# Side-chain swaps in a minibinder against a Burkholderia CdiI protein

The surface that the binder covered was mostly helical: a patch of nonpolar and aromatic side chains, with charged and polar groups around it. It belonged to our target, a CdiI immunity protein domain-containing protein from Burkholderia. Every structure and outcome here was computed rather than measured, so effects on binding are best taken as plausible guesses.

The target's sequence was: MSVVPTVSPDTNDYYDALHFSNLLWDETTAYDWTKYSDAIYRFTPEAFCYFLPGIMRVSIQDNQVALTVIESLMGSLDRSPVVEYWDDYFLQRWPKLTDVECDAVIEWLLWLNEHPLSPFSEDTILRACETLELVKKHRTE

The 64-residue minibinder started as: RRRRRLSREERAERRQERLRAGFDEIREVARENGITDPRAVLIALADLLALGDADEAIRALRRR

This is the structural model for those sequences.
């Protein structure tokens, strides 16, 4: 699996993403995601889907819900409900999840909403959930 | 020793220990069944979070 694109490596995001080239999804730690917090912006679509469960795992196993990478995921899910405005970066990644996998992410978001240390408002969580519902609806068309 | 009600913090800590333990069980079962795809474990993790125990998640992993 290619973790980073073959394009120019002239950004810190690219070098952050290279760190993950030698890691399995379940070997990643809260330290990895904190130190290399911009990696997610440079993952290939395949690597994004591969490491997404790793982020969710760390949030639960390390009880860490305020990680910068989680804020990045929430930001990526905070989109206009007019799907024609969704950019290519989003369209190459989130819609690759199946409907059941989208539902799994929604369950994780609801868990975040219930977490006493969560930095996210209920409105932020609900908007993210609605984006994933739209991903499912758009796919069935 | 005096019986006492668990504080909010103590209940949250025990919940997290159960989730951590359930996830460890899910990972072990996935490994035993040759499941290396993290997306299959994603669904199992969601079941753990929704149900509070690993039983349904483990059953689903074994059907693969």
């Amino acid at each position: 699996m290619s973790v980073v694109p073959t394009v120019s490596p002239d950004t810190n995001d690219y070098y952050d993403a290279l760190h993950f080239s030698n890691l399995l999804w379940d070997e990643t730690t809260a330290y990895d995601w904190t130190k290399y917090s911009d990696a997610i912006y440079r993952f290939t679509p395949e690597a994004f889907c591969y490491f997404l469960p790793g982020i969710m795992r760390v949030s639960i196993q390390d009880n860490q819900v305020a990680l910068t990478v989680i804020e990045s995921l929430m930001g990526s899910l905070d989109r206009s409900p007019v799907v024609e405005y969704w950019d290519d970066y989003f369209l190459q990644r989130w819609p690759k999840l199946t409907d059941v996998e989208c539902d799994a992410v929604i369950e994780w978001l609801l868990w975040l909403n219930e977490h006493p240390l969560s930095p996210f408002s209920e409105d932020t969580i609900l908007r993210a959930c609605e984006t994933l519902e739209l991903v499912k609806k758009h796919r069935t068309e | 020793r005096r019986r006492r009600r668990l504080s909010r913090e103590e209940r949250a800590e025990r919940r997290q220990e159960r989730l951590r333990a359930g996830f460890d069980e899910i990972r072990e079962v996935a490994r035993e069944n040759g499941i290396t795809d993290p997306r299959a474990v994603l669904i199992a993790l969601a079941d753990l979070l929704a149900l509070g125990d690993a039983d349904e998640a483990i059953r689903a992993l074994r059907r693969r």

In the starting model, the binder's second helix laid Pro38, Val41, Leu42, Leu45 and Leu49 along the patch, from target Trp25 past Pro53, Met56 and Ile60 to Trp108 and Trp111. Its first helix made more polar contacts, many around target Gln61. Each mutant was made from the running best, initially this design, and compared with it. All swaps refer to binder positions.

1. The mutant p.Leu42Met/p.Ile43Leu came out ahead in the prediction and became the running best. Binder Leu42 had rested against target Pro53, Met56, Glu101 and Ala104, and methionine kept the first three. At position 43, leucine touched target Val100 and Glu101, just as isoleucine had. With no new partner gained, the benefit may have come from a more comfortable fit, although this mutant alone could not tell us which swap mattered.

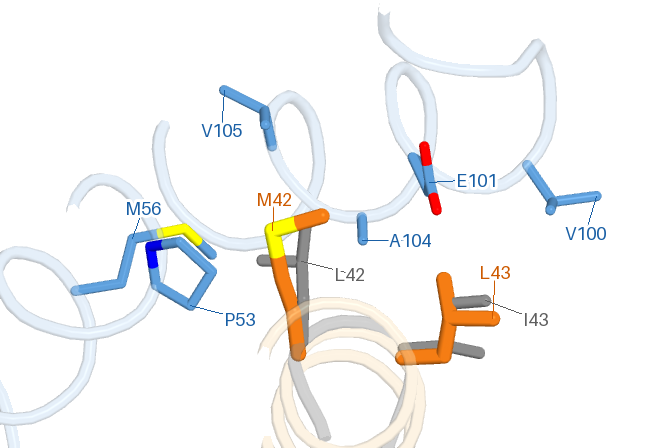
The p.Leu42Met/p.Ile43Leu swaps, with old side chains in gray, new ones in orange, and target residues including Pro53, Met56, Val100 and Glu101 in blue. The close-ups each come from a single predicted structure, whose polar contacts are dashed; a bond that most other predictions lack is treated as absent in the text.

2. With p.Leu49Arg/p.Ala50His, the design fell far behind in the prediction. Binder Leu49 had sat among target Ile60, Glu107, Trp108 and Trp111, with binder Ala50 against Glu107. The mutant could not be placed reliably, so there were no new contacts to read. A charge in that largely nonpolar site, or a ring in the space of a methyl group, might each have been disruptive.

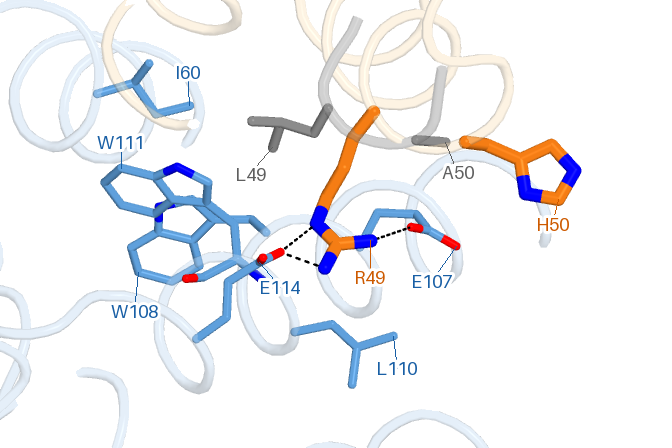
The p.Leu49Arg/p.Ala50His swaps beside target Ile60, Glu107, Trp108 and Trp111.

3. The pair p.Pro38Leu/p.Leu49Met came out far behind in the prediction, and its position on the target was uncertain. Binder Pro38 had nestled against target Trp25, Tyr50 and Pro53, while binder Leu49 met the tryptophans at the other end of the patch. Both replacements were nonpolar, which suggested that shape mattered as well as greasiness at one or both ends of the second helix.

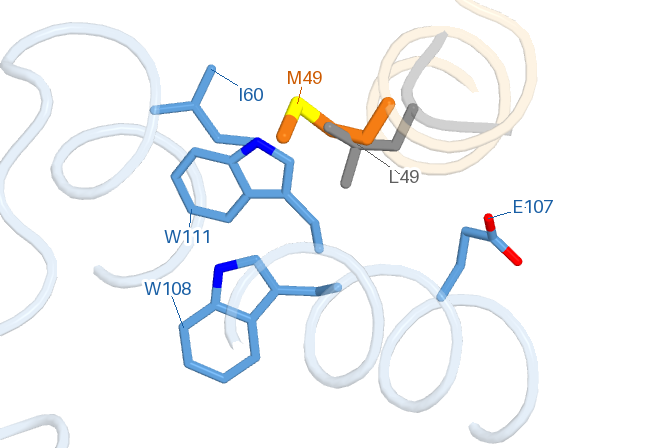
The p.Leu49Met swap, laid onto the earlier design's pose, with target Ile60, Glu107, Trp108 and Trp111.

4. The prediction put p.Gln16Ile/p.Arg39Phe behind the running best. Binder Gln16 had hydrogen-bonded to the backbone of target Ile60 and touched Asn63; isoleucine simply leaned on target Asn63 and His115. Binder Arg39 had formed a salt bridge with target Glu101 and a hydrogen bond to the Lys96 backbone, whereas phenylalanine lay against target Cys49, Leu97 and Glu101. Binder Phe23 and Ala50 also lost touch with target Trp25 and Glu107, respectively. The new nonpolar contacts apparently did not repay these losses.

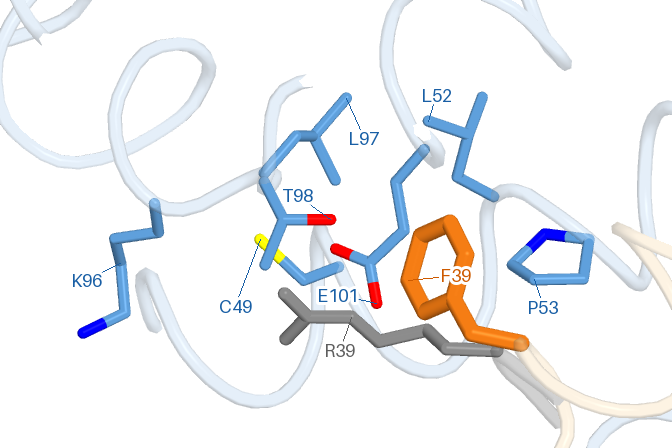
The p.Arg39Phe swap among target Cys49, Lys96, Leu97 and Glu101.

5. On its own, p.Met42Leu came out behind in the prediction. The restored leucine kept target Pro53, Met56 and Glu101 and regained Ala104, so having more neighbors was no guide to the outcome. Because binder Leu43 stayed in place, this mutant isolated a preference for methionine at 42. Its flexible, unbranched chain may have followed the surface more easily.

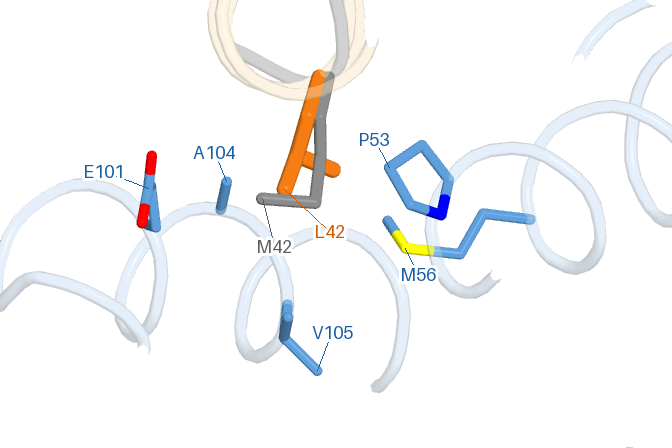
The p.Met42Leu swap against target Pro53, Met56, Glu101 and Ala104.

6. Next, p.Gln16Gly/p.Arg39Thr landed far behind in the prediction, with no trustworthy model of the complex. Glycine had no side chain to bond to the backbone of target Ile60, and it tends to loosen helices. Threonine, short and uncharged, could not reproduce the salt bridge to target Glu101 and was unlikely to reach Lys96. Either swap, or both, could have been responsible.

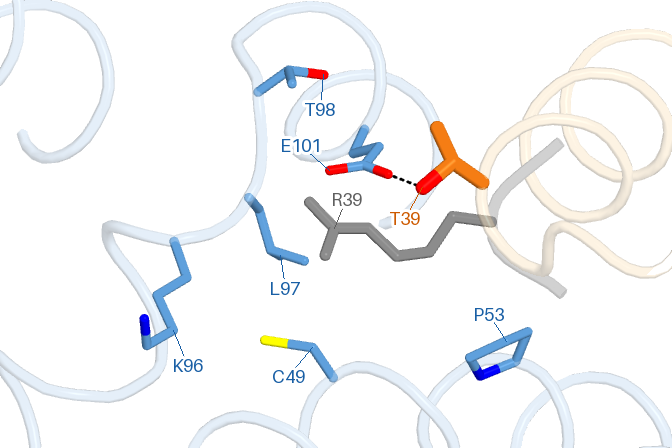
The p.Arg39Thr swap near target Lys96, Leu97 and Glu101.

7. The mutant p.Leu19Gln/p.Arg39Pro also came out far behind in the prediction, and no dependable arrangement emerged. Binder Leu19 had offered a nonpolar contact to target Trp111, for which glutamine was probably a poor substitute. Proline removed the group that had engaged target Lys96 and Glu101, and may have strained the backbone beside binder Pro38. Arg39 looked valuable, though each of these losses had come with a second swap.

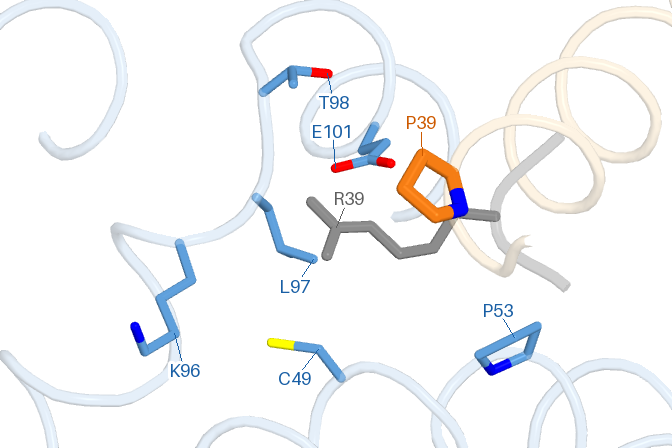
The p.Arg39Pro swap with target Cys49, Pro53, Lys96 and Glu101.

8. For p.Arg20Tyr/p.Pro38Trp, the prediction left the design far behind. Binder Arg20 had only grazed target Gln61, and tyrosine gained fuller contact and a backbone hydrogen bond there. At position 38, tryptophan kept target Tyr50 but exchanged Trp25 and Pro53 for Cys49 and Leu97. One reading was that the large ring could not fit the proline's seat, though a cost from the tyrosine could not be excluded.

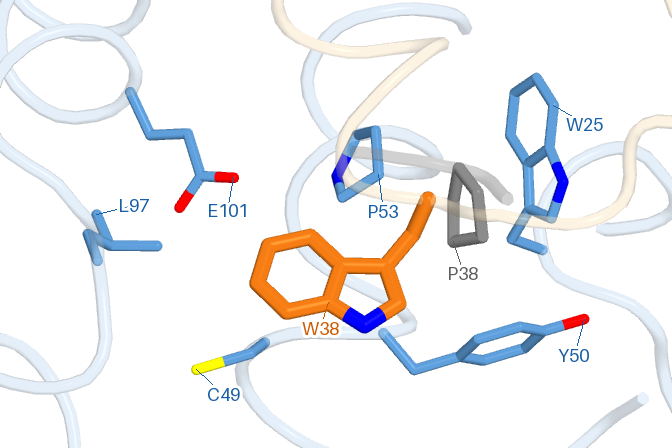
The p.Pro38Trp swap among target Trp25, Cys49, Tyr50, Pro53 and Leu97.

9. The single swap p.Met42Ile finished far behind in the prediction. Isoleucine still met target Pro53 and Met56 but no longer reached Glu101. It branches right next to the backbone, so it probably put bulk in an awkward place while lacking methionine's reach. Three side chains of similar size had thus fared quite differently at one position.

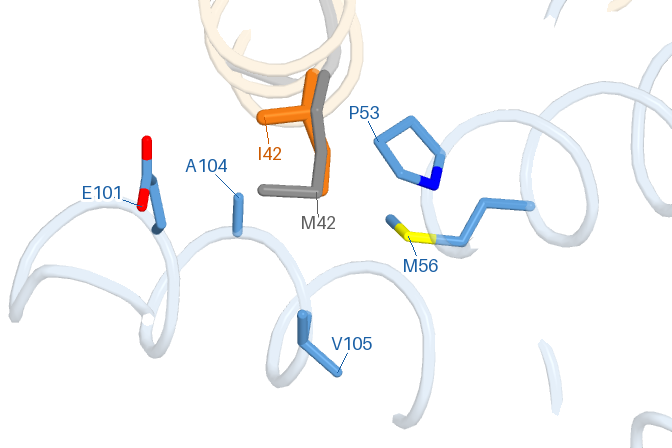
The p.Met42Ile swap facing target Pro53, Met56 and Glu101.

10. Together, p.Met42Leu/p.Ala54Glu came out far behind in the prediction. Leucine again touched target Pro53, Met56, Glu101 and Ala104, while binder position 54, in the third helix, made no lasting target contact as either residue. The setback was larger than with leucine alone, which hinted at an added cost from the glutamate. The contacts did not explain it.

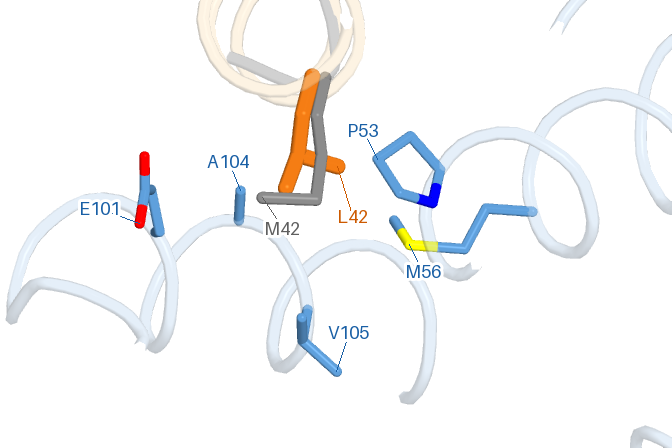
The p.Met42Leu swap with target Pro53, Met56, Glu101, Ala104 and Val105.

11. The mutant p.Arg31Phe/p.Pro38Gly came out about level in the prediction and was not kept. Binder position 31 had no stable partner on the target before or after, and glycine at 38 only brushed target Trp25 and Pro53. Binder Leu19, Phe23 and Leu49 lost contact with target Trp111, Trp25 and Glu107, respectively, but binder Thr36 gained a backbone hydrogen bond to Trp25, perhaps in compensation. Position 38 seemed to tolerate shrinking better than growing.

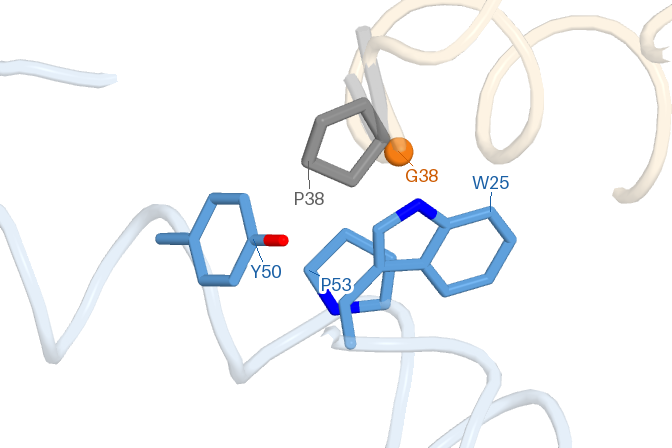
The p.Pro38Gly swap beside target Trp25, Tyr50 and Pro53.

12. With p.Gln16Phe/p.Ala46Ser, the design dropped behind in the prediction. Phenylalanine lay along target Gln61, Asp62 and Asn63, without glutamine's hydrogen bond to Ile60. Serine kept the alanine's contact with target Ala104 but lost Glu107, and binder Phe23 parted from target Trp25. The missing hydrogen bond could have been the cost, as could serine's greater polarity and weaker preference for helices.

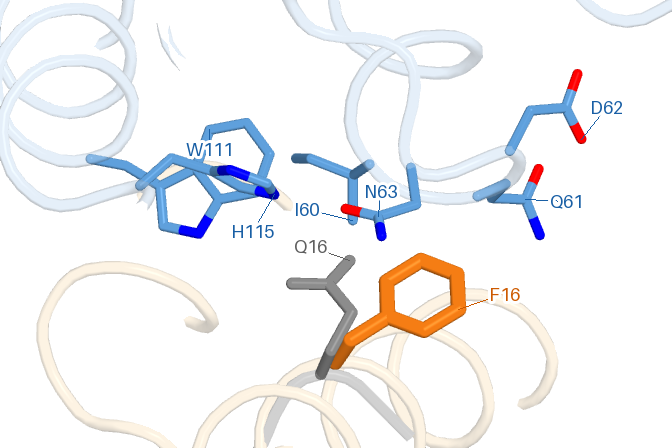
The p.Gln16Phe swap near target Ile60, Gln61, Asp62 and Asn63.

13. The prediction had p.Asp24Ser roughly even with the running best, which stayed as it was. Serine hydrogen-bonded to target Gln61 as aspartate had, suggesting that the negative charge was dispensable. Elsewhere, binder Gln16 moved from target Ile60 and Asn63 to Trp111, and binder Phe23 lost target Trp25, with no clear net effect.

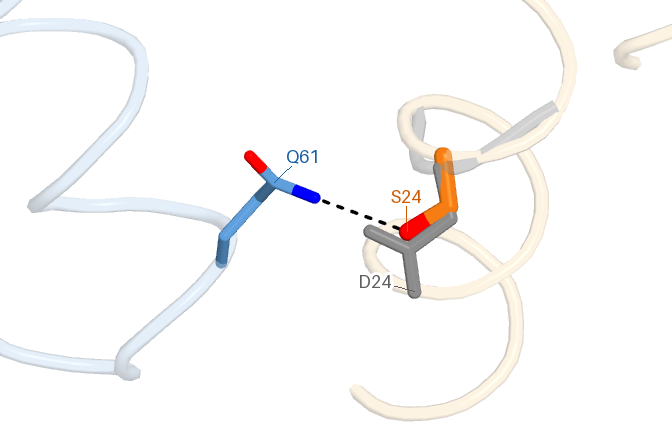
The p.Asp24Ser swap next to target Gln61.

14. The swap p.Gln16Asn came out ahead in the prediction and was carried forward. Shorter by one methylene, asparagine gave up target Ile60 and Asn63 and instead both rested against Trp111 and hydrogen-bonded to it. Binder Arg20 and Arg27 gained packing against target Ile60 and Gln61, respectively, while binder Leu19 lost Trp111 and binder Phe23 lost Trp25. The shorter amide probably suited the tryptophan, whose ring offers a flat face and an NH donor, and may have let the first helix settle differently.

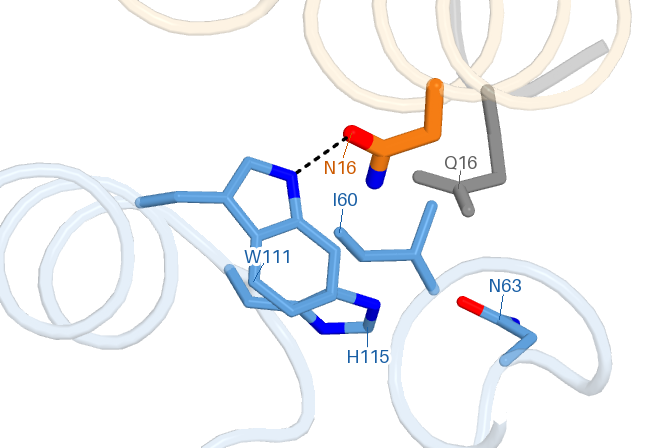
The p.Gln16Asn swap among target Ile60, Asn63, Trp111 and His115.

15. The pair p.Arg27Glu/p.Val41Ile moved ahead in the prediction and became the running best. Binder Arg27 had held its positive charge close to that of target Arg57. Glutamate turned this into a salt bridge while preserving the hydrogen bond to target Gln61. At position 41, isoleucine touched target Trp25 as valine had. Replacing repulsion with attraction was the likelier explanation, but the swaps were never tested apart.

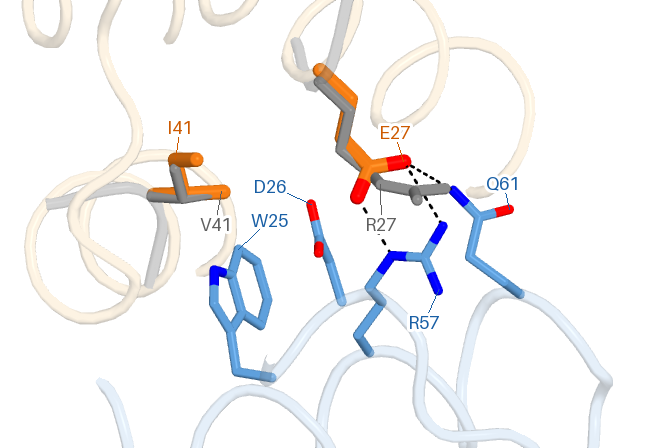
The p.Arg27Glu/p.Val41Ile swaps with target Trp25, Asp26, Arg57 and Gln61.

16. The mutant p.Glu9Arg about tied with the running best in the prediction, so glutamate stayed. Both side chains lay against target Pro116, in a loop at the edge of the site. Neither formed a salt bridge with the target, which may be why reversing this charge mattered so little.

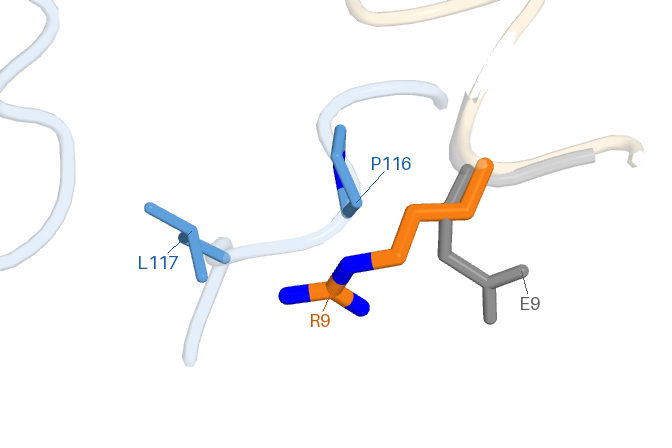
The p.Glu9Arg swap beside target Pro116 and Leu117.

17. With p.Arg31Ala, the design came out essentially level in the prediction, and the swap was not adopted. Neither arginine nor alanine made a persistent contact with the target, so there was presumably little at the interface to gain or lose.

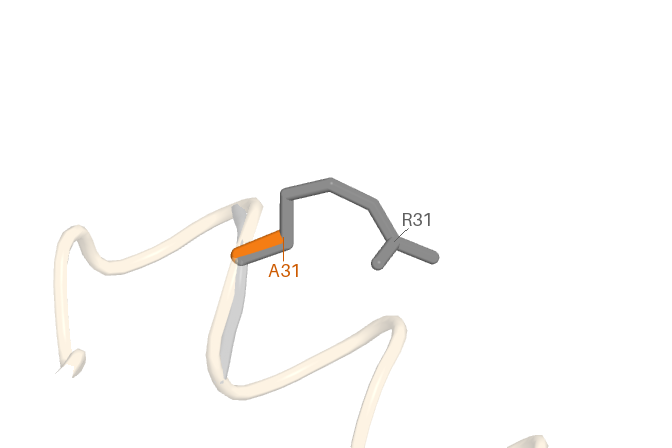
The p.Arg31Ala swap, with no target residue close enough to be drawn.

The best design overall was therefore mutant 15, carrying p.Gln16Asn/p.Arg27Glu/p.Val41Ile/p.Leu42Met/p.Ile43Leu. It came out far ahead of the start in the prediction, with a confidently modelled interface.

Its sequence was: RRRRRLSREERAERRNERLRAGFDEIEEVARENGITDPRAIMLALADLLALGDADEAIRALRRR

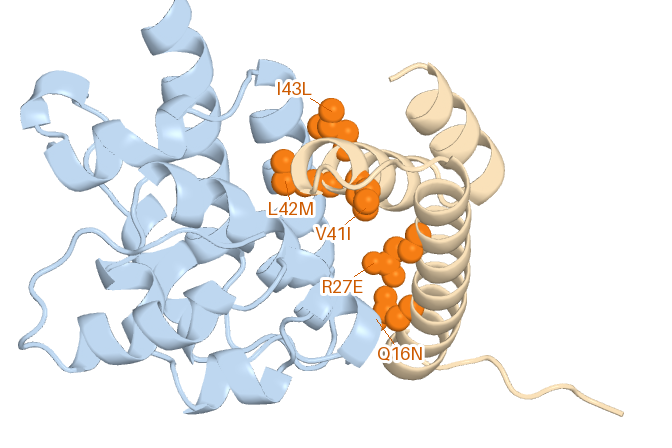
The whole final complex, with the target in pale blue, the binder in pale orange, and the side chains that differ from the start as orange spheres.

So what did this target want from a binder? The predictions favored a closely fitted nonpolar face on the second helix: compact Pro38 against target Trp25, Tyr50 and Pro53, flexible Met42 over target Pro53, Met56, Glu101 and Ala104, and Leu49 against target Ile60, Trp108 and Trp111. Binder Ile41, Leu43, Leu45, Ala46 and Ala50 completed that face. Around it, they favored matched polar partners: a short amide at 16 for target Trp111, an acid at 27 for target Arg57, a hydrogen-bonding group at 24 for target Gln61, and arginine at 39 for target Glu101 and the Lys96 backbone. The preferences for Met42 and Asn16 were the firmest, because single swaps isolated them.

Binder positions 9 and 31 tolerated the changes tried. The predictions argued against branched side chains at 42 and, on the weaker evidence of paired swaps, against bulk at 38, a positive charge at 27, an acid at 54, nonpolar residues or glycine at 16, and giving up Arg39 or Leu49.